# Designing a minibinder against a putative pre-16S rRNA nuclease

Our target was a putative pre-16S rRNA nuclease from bacteria.

Target sequence: MRWLSIDHGTKKIGLAFSDELEILASPFEVWPQEEERTLDRLARLCREEGVQALCVGLPRHKDGAESATAPAARAFGESLAARTGLPLRFVNEHLSSAEAERLLRERGVKPEKRKLLLDAAAAAVILSELLEDRRAKGIAPAELD

Starting binder: MREEVKKILEGARPVNAEEVLEMARKNIMLVHDDFEEDGLYYYIITDLYTGKNYLLIYDPKTEEAIAYEYEPKKQ

Predicted starting complex, target first:
Amino acid sequence: MRWLSIDHGTKKIGLAFSDELEILASPFEVWPQEEERTLDRLARLCREEGVQALCVGLPRHKDGAESATAPAARAFGESLAARTGLPLRFVNEHLSSAEAERLLRERGVKPEKRKLLLDAAAAAVILSELLEDRRAKGIAPAELD
Amino acid sequence: MREEVKKILEGARPVNAEEVLEMARKNIMLVHDDFEEDGLYYYIITDLYTGKNYLLIYDPKTEEAIAYEYEPKKQ
């Protein structure tokens, strides 16, 4: 399936795509969080890119406790699923922002560009975890479950 | 064949496709482009952990792949 993955934030959202064969999870873009405008723009992107399923990260604290921002991420994902009619999955986030920033820095990404890419890289990690879980369960790319 | 693929192949070298597929599962890949043409899937990617650039061509019918490592042109 071609998934759209979303790292939801109050000011910005990070986006990533899978390919149709679920070989890759790749950072796409970081968008401003403008509520309804962002949902409309995402619905258009899903149609244009042939998205078949949605993945939304649920923020967790380092100790595994659910973050106070997880309900907002859930609500955002459910609103997008309703607009698109696409199936929705949630993934608990495990990667810290510091780890994602270190990865981009080690590849020579400039400081300004690192901040722009950080949320998209987090969305790609979220999606990569979903795809690995699907592979471990023997779910084929053409199947939702 | 897309022009970007032709340009990549001019300076590319063959690499082990199974190793590239394994890295794609383990590492974050930046996808510059991916598309299907004549039943083959093309991936133009950079491994963000190693910084290496690849062209991967996958046939889902045979489950076989070929891969190339390349250096991007400055244009």
């Amino acid at each position: 399936m071609r998934w759209l993955s979303i790292d939801h934030g109050t000011k910005k959202i990070g986006l990533a795509f899978s390919d149709e064969l679920e070989i890759l999870a790749s950072p796409f873009e970081v968008w401003p969080q403008e509520e309804e405008r962002t949902l409309d723009r995402l619905a258009r992107l899903c149609r244009e890119e042939g998205v078949q399923a949605l993945c939304v990260g649920l923020p967790r604290h380092k100790d595994g406790a659910e973050s106070a921002t997880a309900p907002a991420a859930r609500a955002f994902g459910e609103s997008l699923a309703a607009r698109t009619g696409l199936p929705l999955r949630f993934v608990n986030e495990h990667l810290s922002s510091a780890e994602a920033e270190r990865l981009l820095r080690e590849r020579g990404v400039k400081p300004e560009k690192r901040k722009l890419l950080l949320d998209a890289a987090a969305a790609a990690v979220i999606l990569s975890e979903l795809l690995e879980d699907r592979r471990a369960k023997g779910i084929a790319p053409a199947e939702l479950d | 064949m897309r022009e970007e693929v032709k340009k990549i192949l001019e300076g590319a070298r063959p690499v082990n496709a199974e190793e590239v597929l394994e890295m794609a599962r383990k590492n974050i890949m930046l996808v510059h482009d991916d598309f299907e043409e004549d039943g083959l899937y093309y991936y133009i990617i950079t491994d963000l952990y190693t910084g290496k650039n690849y062209l991967l061509i996958y046939d889902p019918k045979t489950e076989e792949a070929i891969a190339y490592e390349y250096e991007p042109k400055k244009q």

Every structure and binding effect here was estimated by computation, and none has been tested experimentally.

## R25E, L30F, Y49I and T50L

With these substitutions in place, the binder was predicted to track the starting design closely. In helix 2, R25 had rested against the target's like-charged R135, and glutamate merely traded that pairing for another, with target E132. F30 in strand 1 settled against target P27, while loop residue 49 moved from target L103 to L104. Binder M29 lost its hold on target L24 and S26, so gains and losses may have cancelled. The start remained our working design.

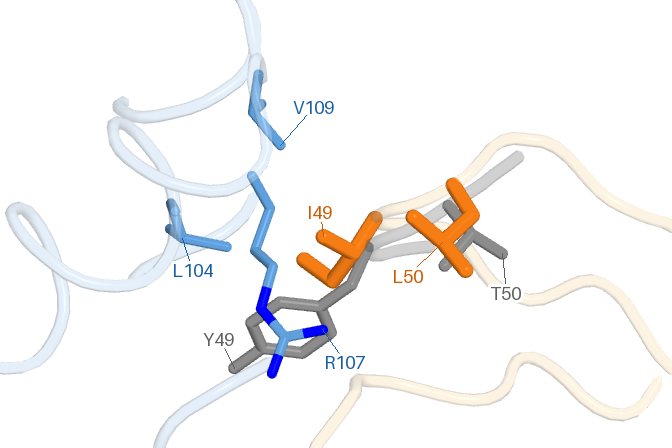
Y49I and T50L near target L104, R107 and V109, with old side chains gray, new ones orange and target residues blue. Only one of the repeated predictions is pictured each time, with dashes for its possible hydrogen bonds; the text follows the consensus of the predictions, so the two can differ.

## A24P, D34E and Y58H

This mutant, compared with the working design, came out worse in the modeling. It could not be placed reliably on the target. Proline may have strained helix 2, and histidine offered less surface than Y58, which had reached from strand 3 to target L21 and I23. In strand 1, D34 had formed a salt bridge with target R2. We dropped all three substitutions.

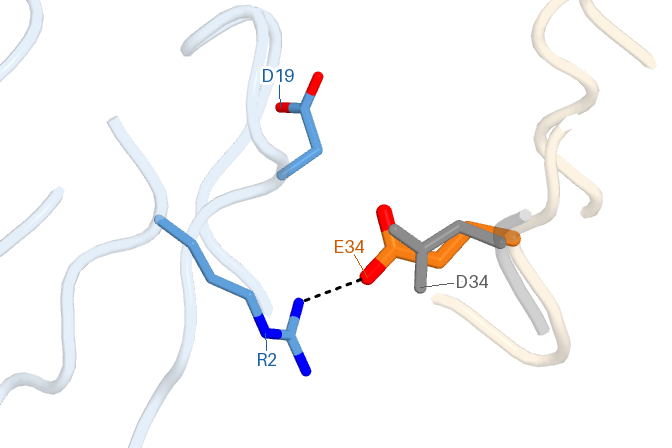
D34E with target R2 and D19.

## A24D, V31T and P60Q

These substitutions weakened predicted binding and were discarded. Again, no dependable pose emerged. The binder's A24, V31 and loop residue P60 had lain near target leucines, where polar replacements might fit poorly, but we could not single out a cause.

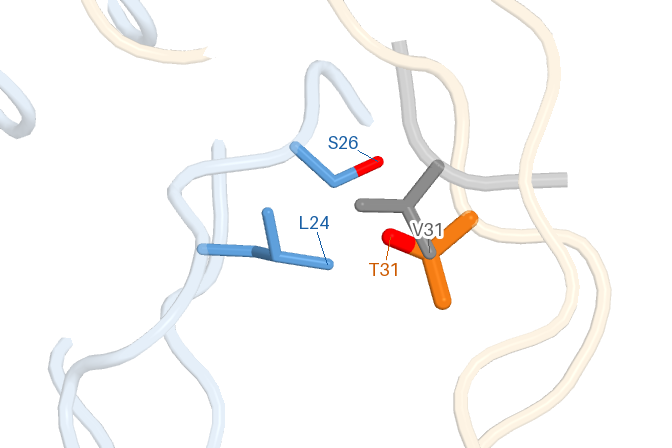
V31T with target L24 and S26.

## I28L, Y41W and L48K

Carrying this set, the binder was expected to underperform the working design. Loop residue 28 exchanged target V125 for L104 and A121, W41 in strand 2 added target E20, and K48 in a loop only grazed target P27. Binder D47 even gained a salt bridge to target R107, although M29 came away from target L24. New contacts did not guarantee improvement, and we moved on.

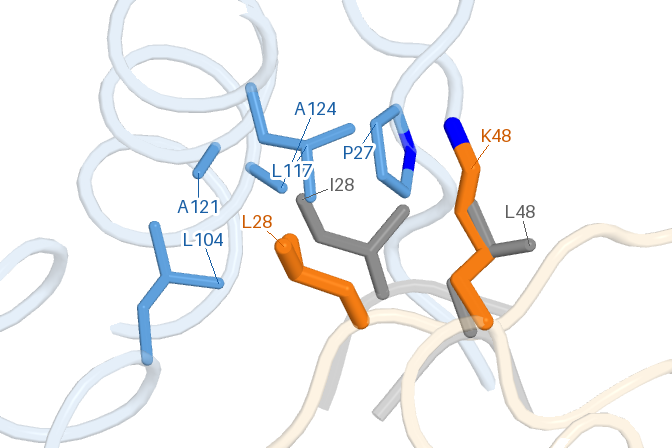
I28L and L48K near target P27, L104 and A121.

## L30M, V31N and H32Q

Against the working design, this mutant gave a better prediction, and it took over that role. All three substitutions lay in strand 1. M30 nestled against target P27, which leucine had only brushed, perhaps because methionine bends more readily around a ring. N31 stayed on target L24 but lacked valine's backbone hydrogen bond to target S26, and Q32 made no lasting contact. Binder I45 also reached target L24. The credit belonged to the set.

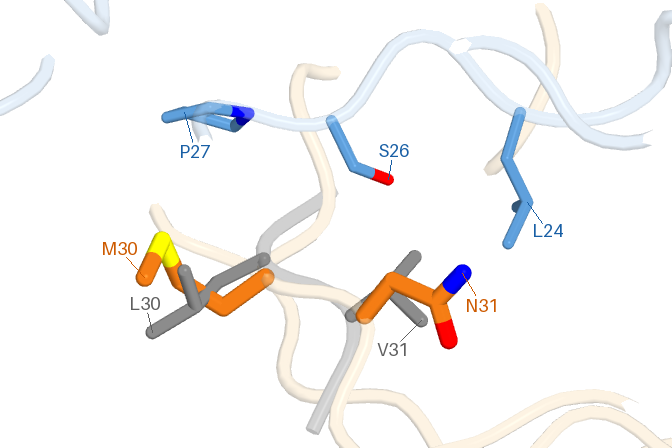
V31N and L30M with target L24, S26 and P27.

## Y49W

Y49W had essentially no effect on predicted binding. In this loop, tyrosine had lain against target L103, whereas the larger indole met target L104 and R107. That looked like an even exchange, and we kept tyrosine.

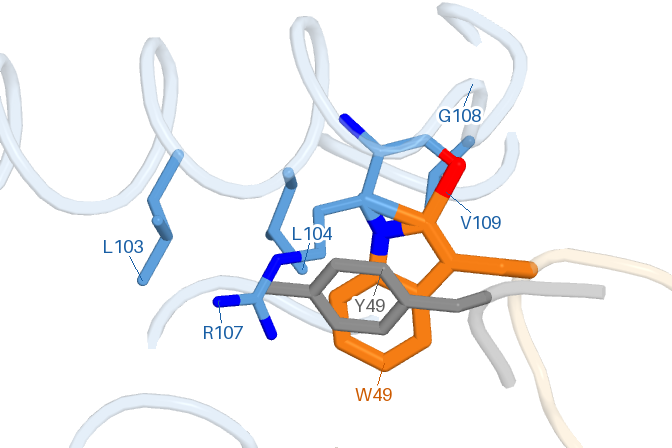
Y49W near target L103, L104 and R107.

## L21N, M29I, N31D and L48A

With these included, the binder was predicted to fall far behind the working design. Asparagine in helix 2 largely gave up leucine's contact with target I23. Loop residue I29 kept the backbone hydrogen bond to target S26 but left target L24, while D31 put a charge beside that leucine. Poorer coverage of these nonpolar side chains was a plausible cause, and the mutant was rejected.

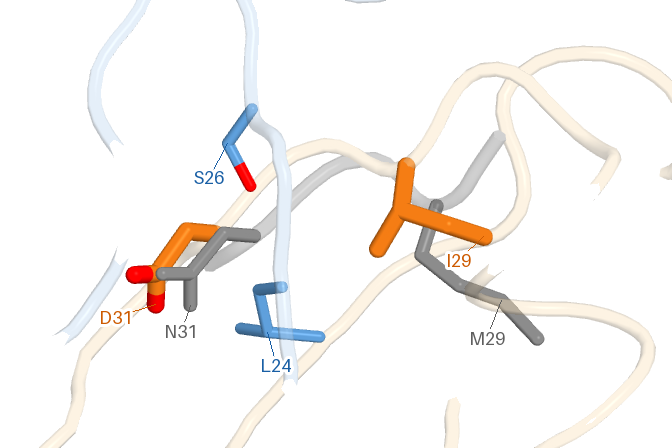
M29I and N31D with target L24 and S26.

## N31L, L48I and Y49F

The computed comparison went against this mutant, so we set it aside. L31 restored the backbone hydrogen bond to target S26, and F49 spread over target L104, R107 and V109. However, binder L21 lost target I23, and binder Y43 lost target L24. Those losses may have outweighed the local gains.

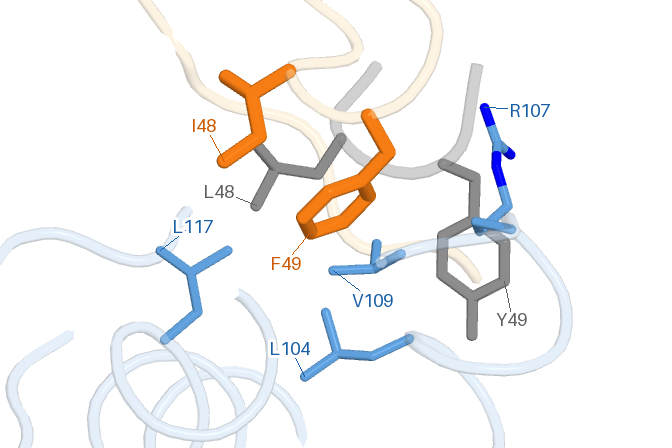
Y49F and L48I near target L104, R107, V109 and L117.

## R25H, M29I, Y43H and L48R

These substitutions sharply weakened predicted binding and were abandoned. No trustworthy pose remained. Y43 in strand 2 had hydrogen-bonded to target D19 while covering target I23 and L24, a double task that the smaller histidine might not manage. But the binder's contacts through R25 and M29 were also at stake.

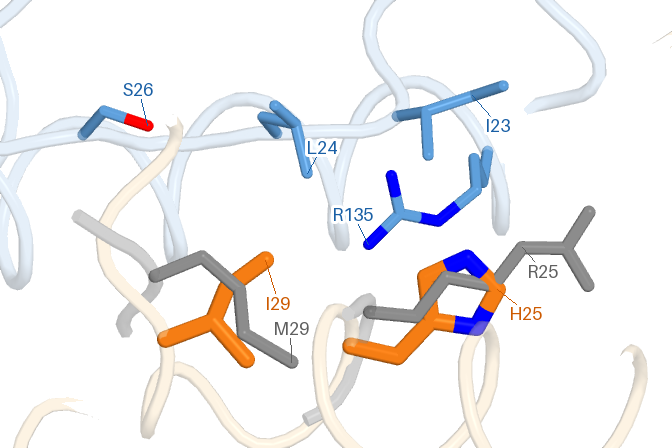
R25H and M29I with target L24, S26 and R135.

## I28G, M30L, Y49K and I66V

Bearing these substitutions, the binder was expected to do far worse than the working design. Glycine removed the side chain that had covered target P27, A124 and V125. L30 let go of target P27, and K49 left target L103. Position 66 in strand 4 stayed clear of the interface. The binder shifted and lost the hydrogen bond between its M29 and target S26, suggesting that nonpolar packing had held it in register. We kept none of them.

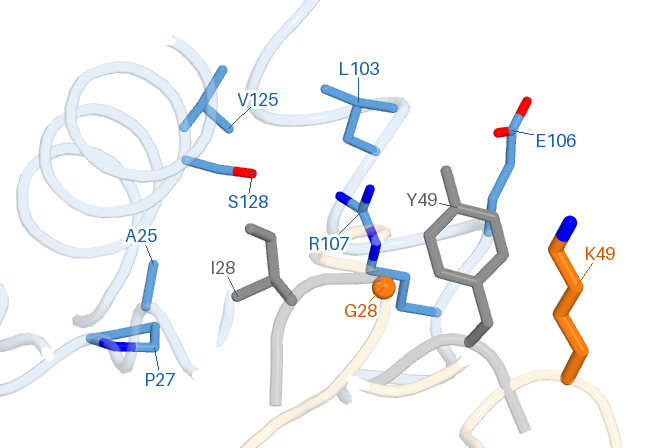
I28G and Y49K near target P27, L103, R107 and V125.

## R25K, I28L, D34Y and Y43K

This mutant modeled far below the working design and went no further. It had no credible pose to inspect. Even the conservative substitutions altered the binder's contact points with target R135 and V125, while lysine removed the ring that had covered target I23 and L24.

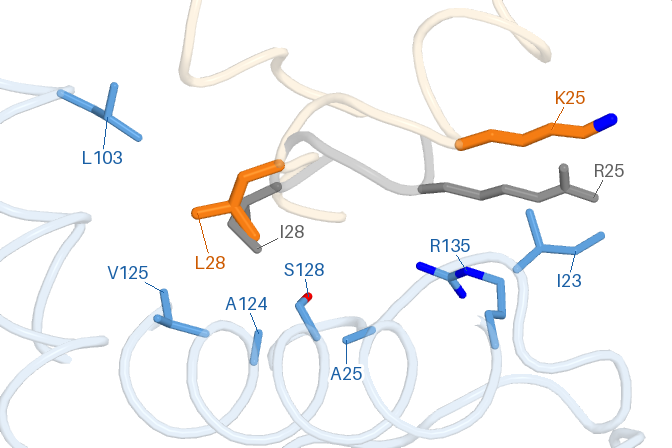
I28L and R25K near target A124, V125 and R135.

## R25Y, M29H and M30S

These substitutions greatly reduced predicted binding, and we discarded them. The pose was uncertain. The binder's two methionines had lain against target L24 and P27, and more polar replacements probably suited those surfaces poorly, though R25Y could have contributed too.

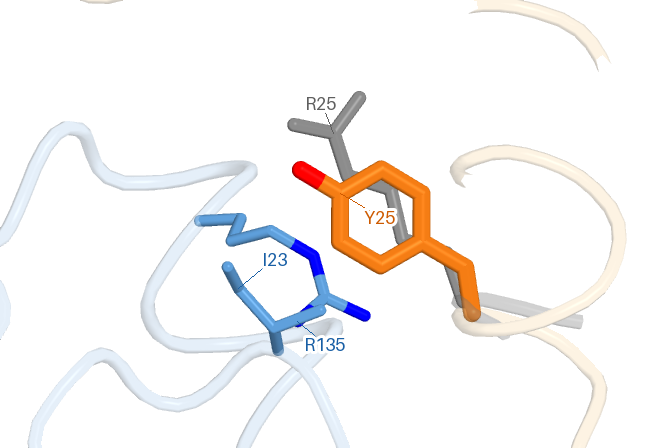
R25Y with target I23 and R135.

## D33G, E36K, I45F and Y49W

With this combination, the binder was predicted to outbind the working design, and we carried it forward. F45 in strand 2 offered target L24 a broader face, and W49 spanned target L103, L104 and R107. Positions 33 and 36 in strand 1 made no persistent contact. New hydrogen bonds joined binder R25 to target R135, binder M29 to target A25, and binder Y41 to target E20. Because Y49W alone had been neutral, the gain presumably required at least one of its companions.

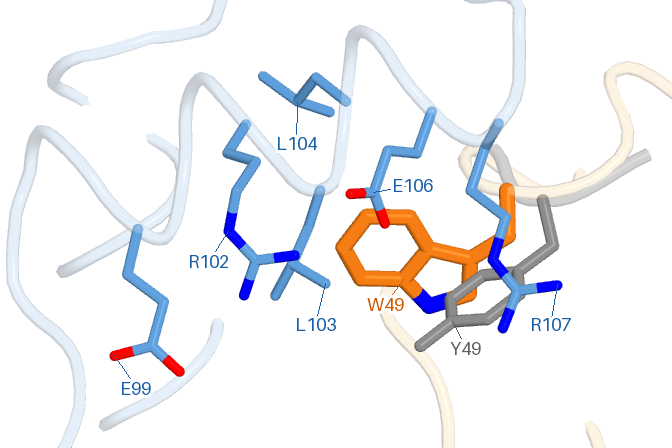
Y49W near target L103, L104 and R107.

## Y43R, F45V and L48W

Relative to the working design, this mutant's prediction was much worse, and it was dropped. We obtained no reliable pose. It removed the binder's rings at 43 and 45 from target L24, and tryptophan may have crowded the space that binder L48 had occupied beside target L104 and L117.

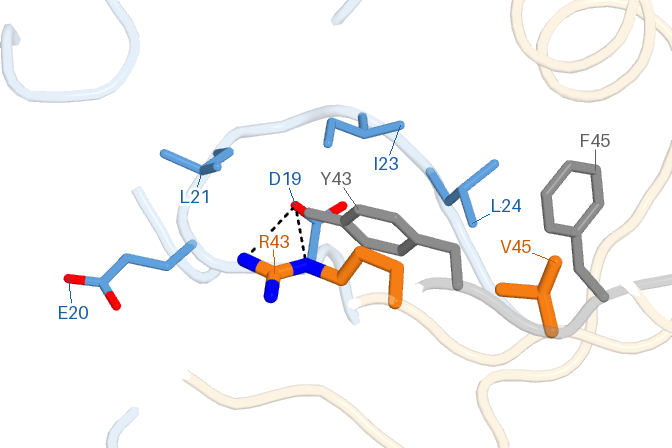
Y43R and F45V with target D19, I23 and L24.

## T50G

T50G improved predicted binding and joined the working design. Neither threonine nor glycine steadily touched the target, so the contacts did not explain it. Glycine may have let the loop beside binder W49 adopt a more comfortable shape.

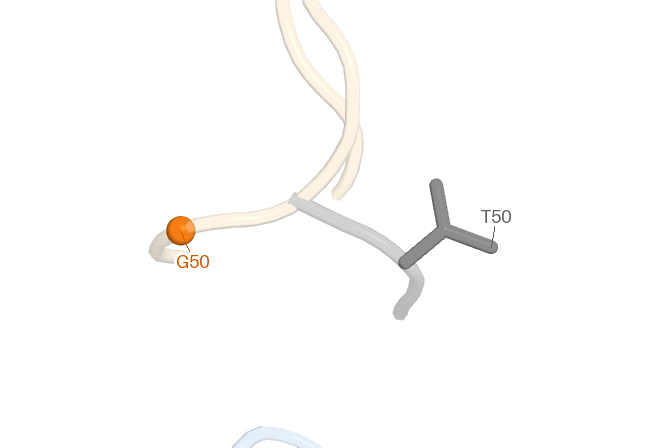
T50G, with no target residue near enough to be drawn.

## D34R, Y41F and W49I

With these substitutions present, the binder was expected to trail the working design by a wide margin. R34 formed a salt bridge with target E20 but sat near the like-charged target R2. F41 lacked the hydroxyl for bonding to target E20, and the smaller I49 kept target R107 but lost V109. The backbone bond between binder M29 and target A25 also disappeared. Any of these might have mattered, and we rejected the set.

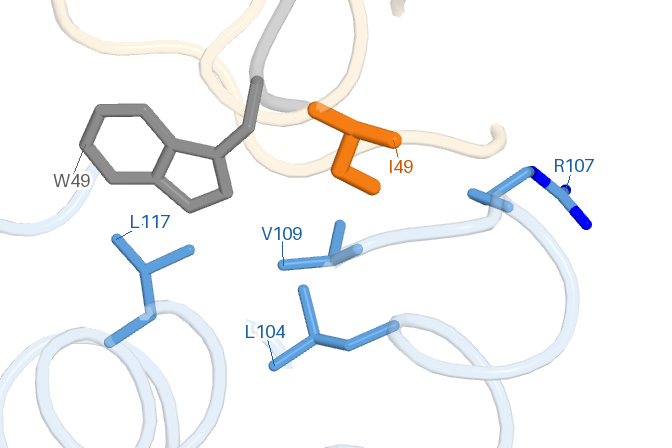
W49I near target L104, R107 and V109.

## R25D

This mutant fell far short of the working design in the modeling and was not kept. Aspartate made the salt bridge with target R135 that we might have wished for, but gave up arginine's packing and backbone hydrogen bond there. Binder L21 also lost target I23, and binder M29 lost its bond to target A25. Reach apparently mattered more than complementary charge, which would also fit the longer glutamate being tolerated in an earlier combination.

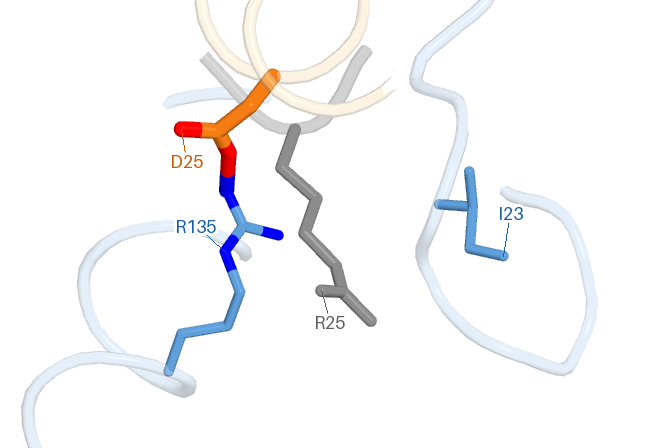
R25D with target I23 and R135.

## Y43K

Y43K severely weakened predicted binding, so tyrosine stayed. Lysine formed a salt bridge with target D19 and touched target L21, but abandoned target I23 and L24. Farther away, the binder lost its hydrogen bonds to target R135 and A25 and its contact with target V125. The aromatic ring seemed to steady the whole interface.

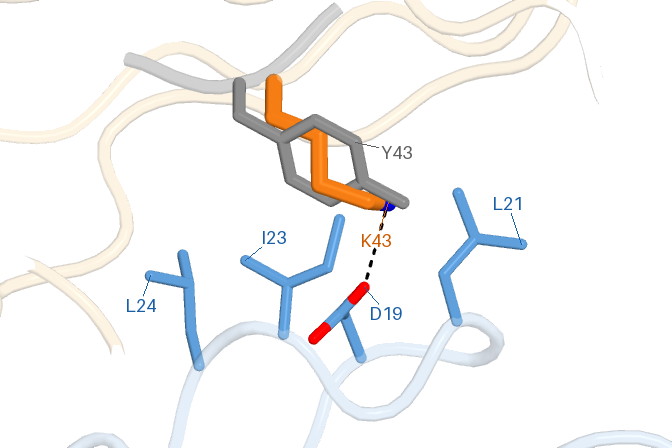
Y43K with target D19, L21, I23 and L24.

## What this target wants

The best design carried L30M, V31N, H32Q, D33G, E36K, I45F, Y49W and T50G. It was predicted to bind far better than the start, with a confidently modeled interface.

Final binder: MREEVKKILEGARPVNAEEVLEMARKNIMMNQGDFKEDGLYYYIFTDLWGGKNYLLIYDPKTEEAIAYEYEPKKQ

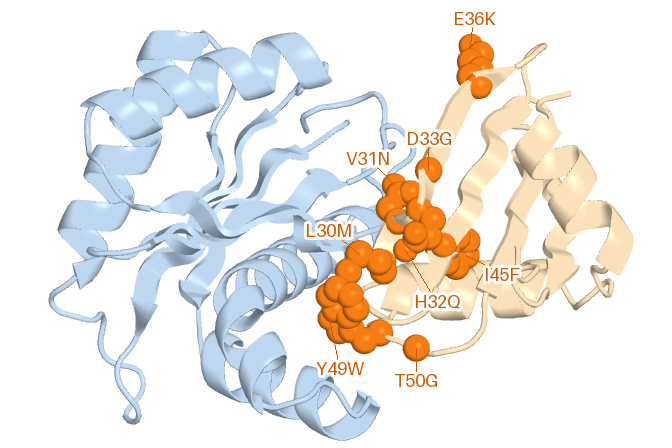
The final complex, with the target pale blue, the binder pale orange and substituted side chains as orange spheres.

The predictions favored nonpolar coverage of the target's L21, I23 and L24 loop, supplied by binder L21, M29, F45 and Y58. They favored tyrosines at binder positions 41 and 43, with rings for packing and hydroxyls suited to target E20 and D19. Binder M29 and N31 secured the target's A25 and S26 strand through backbone hydrogen bonds, while binder M30 covered target P27.

On the target's helical side, the preferred binder had aliphatic I28 against target L103, A124 and V125, and L48 against target P27 and L104. It placed a broad W49 ring against target R107 and V109, followed by glycine at 50, and a long R25 beside target R135. Only positions 25, 43, 49 and 50 were changed alone, so the other preferences were less certain.

Above all, the predictions argued against stripping away nonpolar contacts, or trading a well-packed side chain for a salt bridge.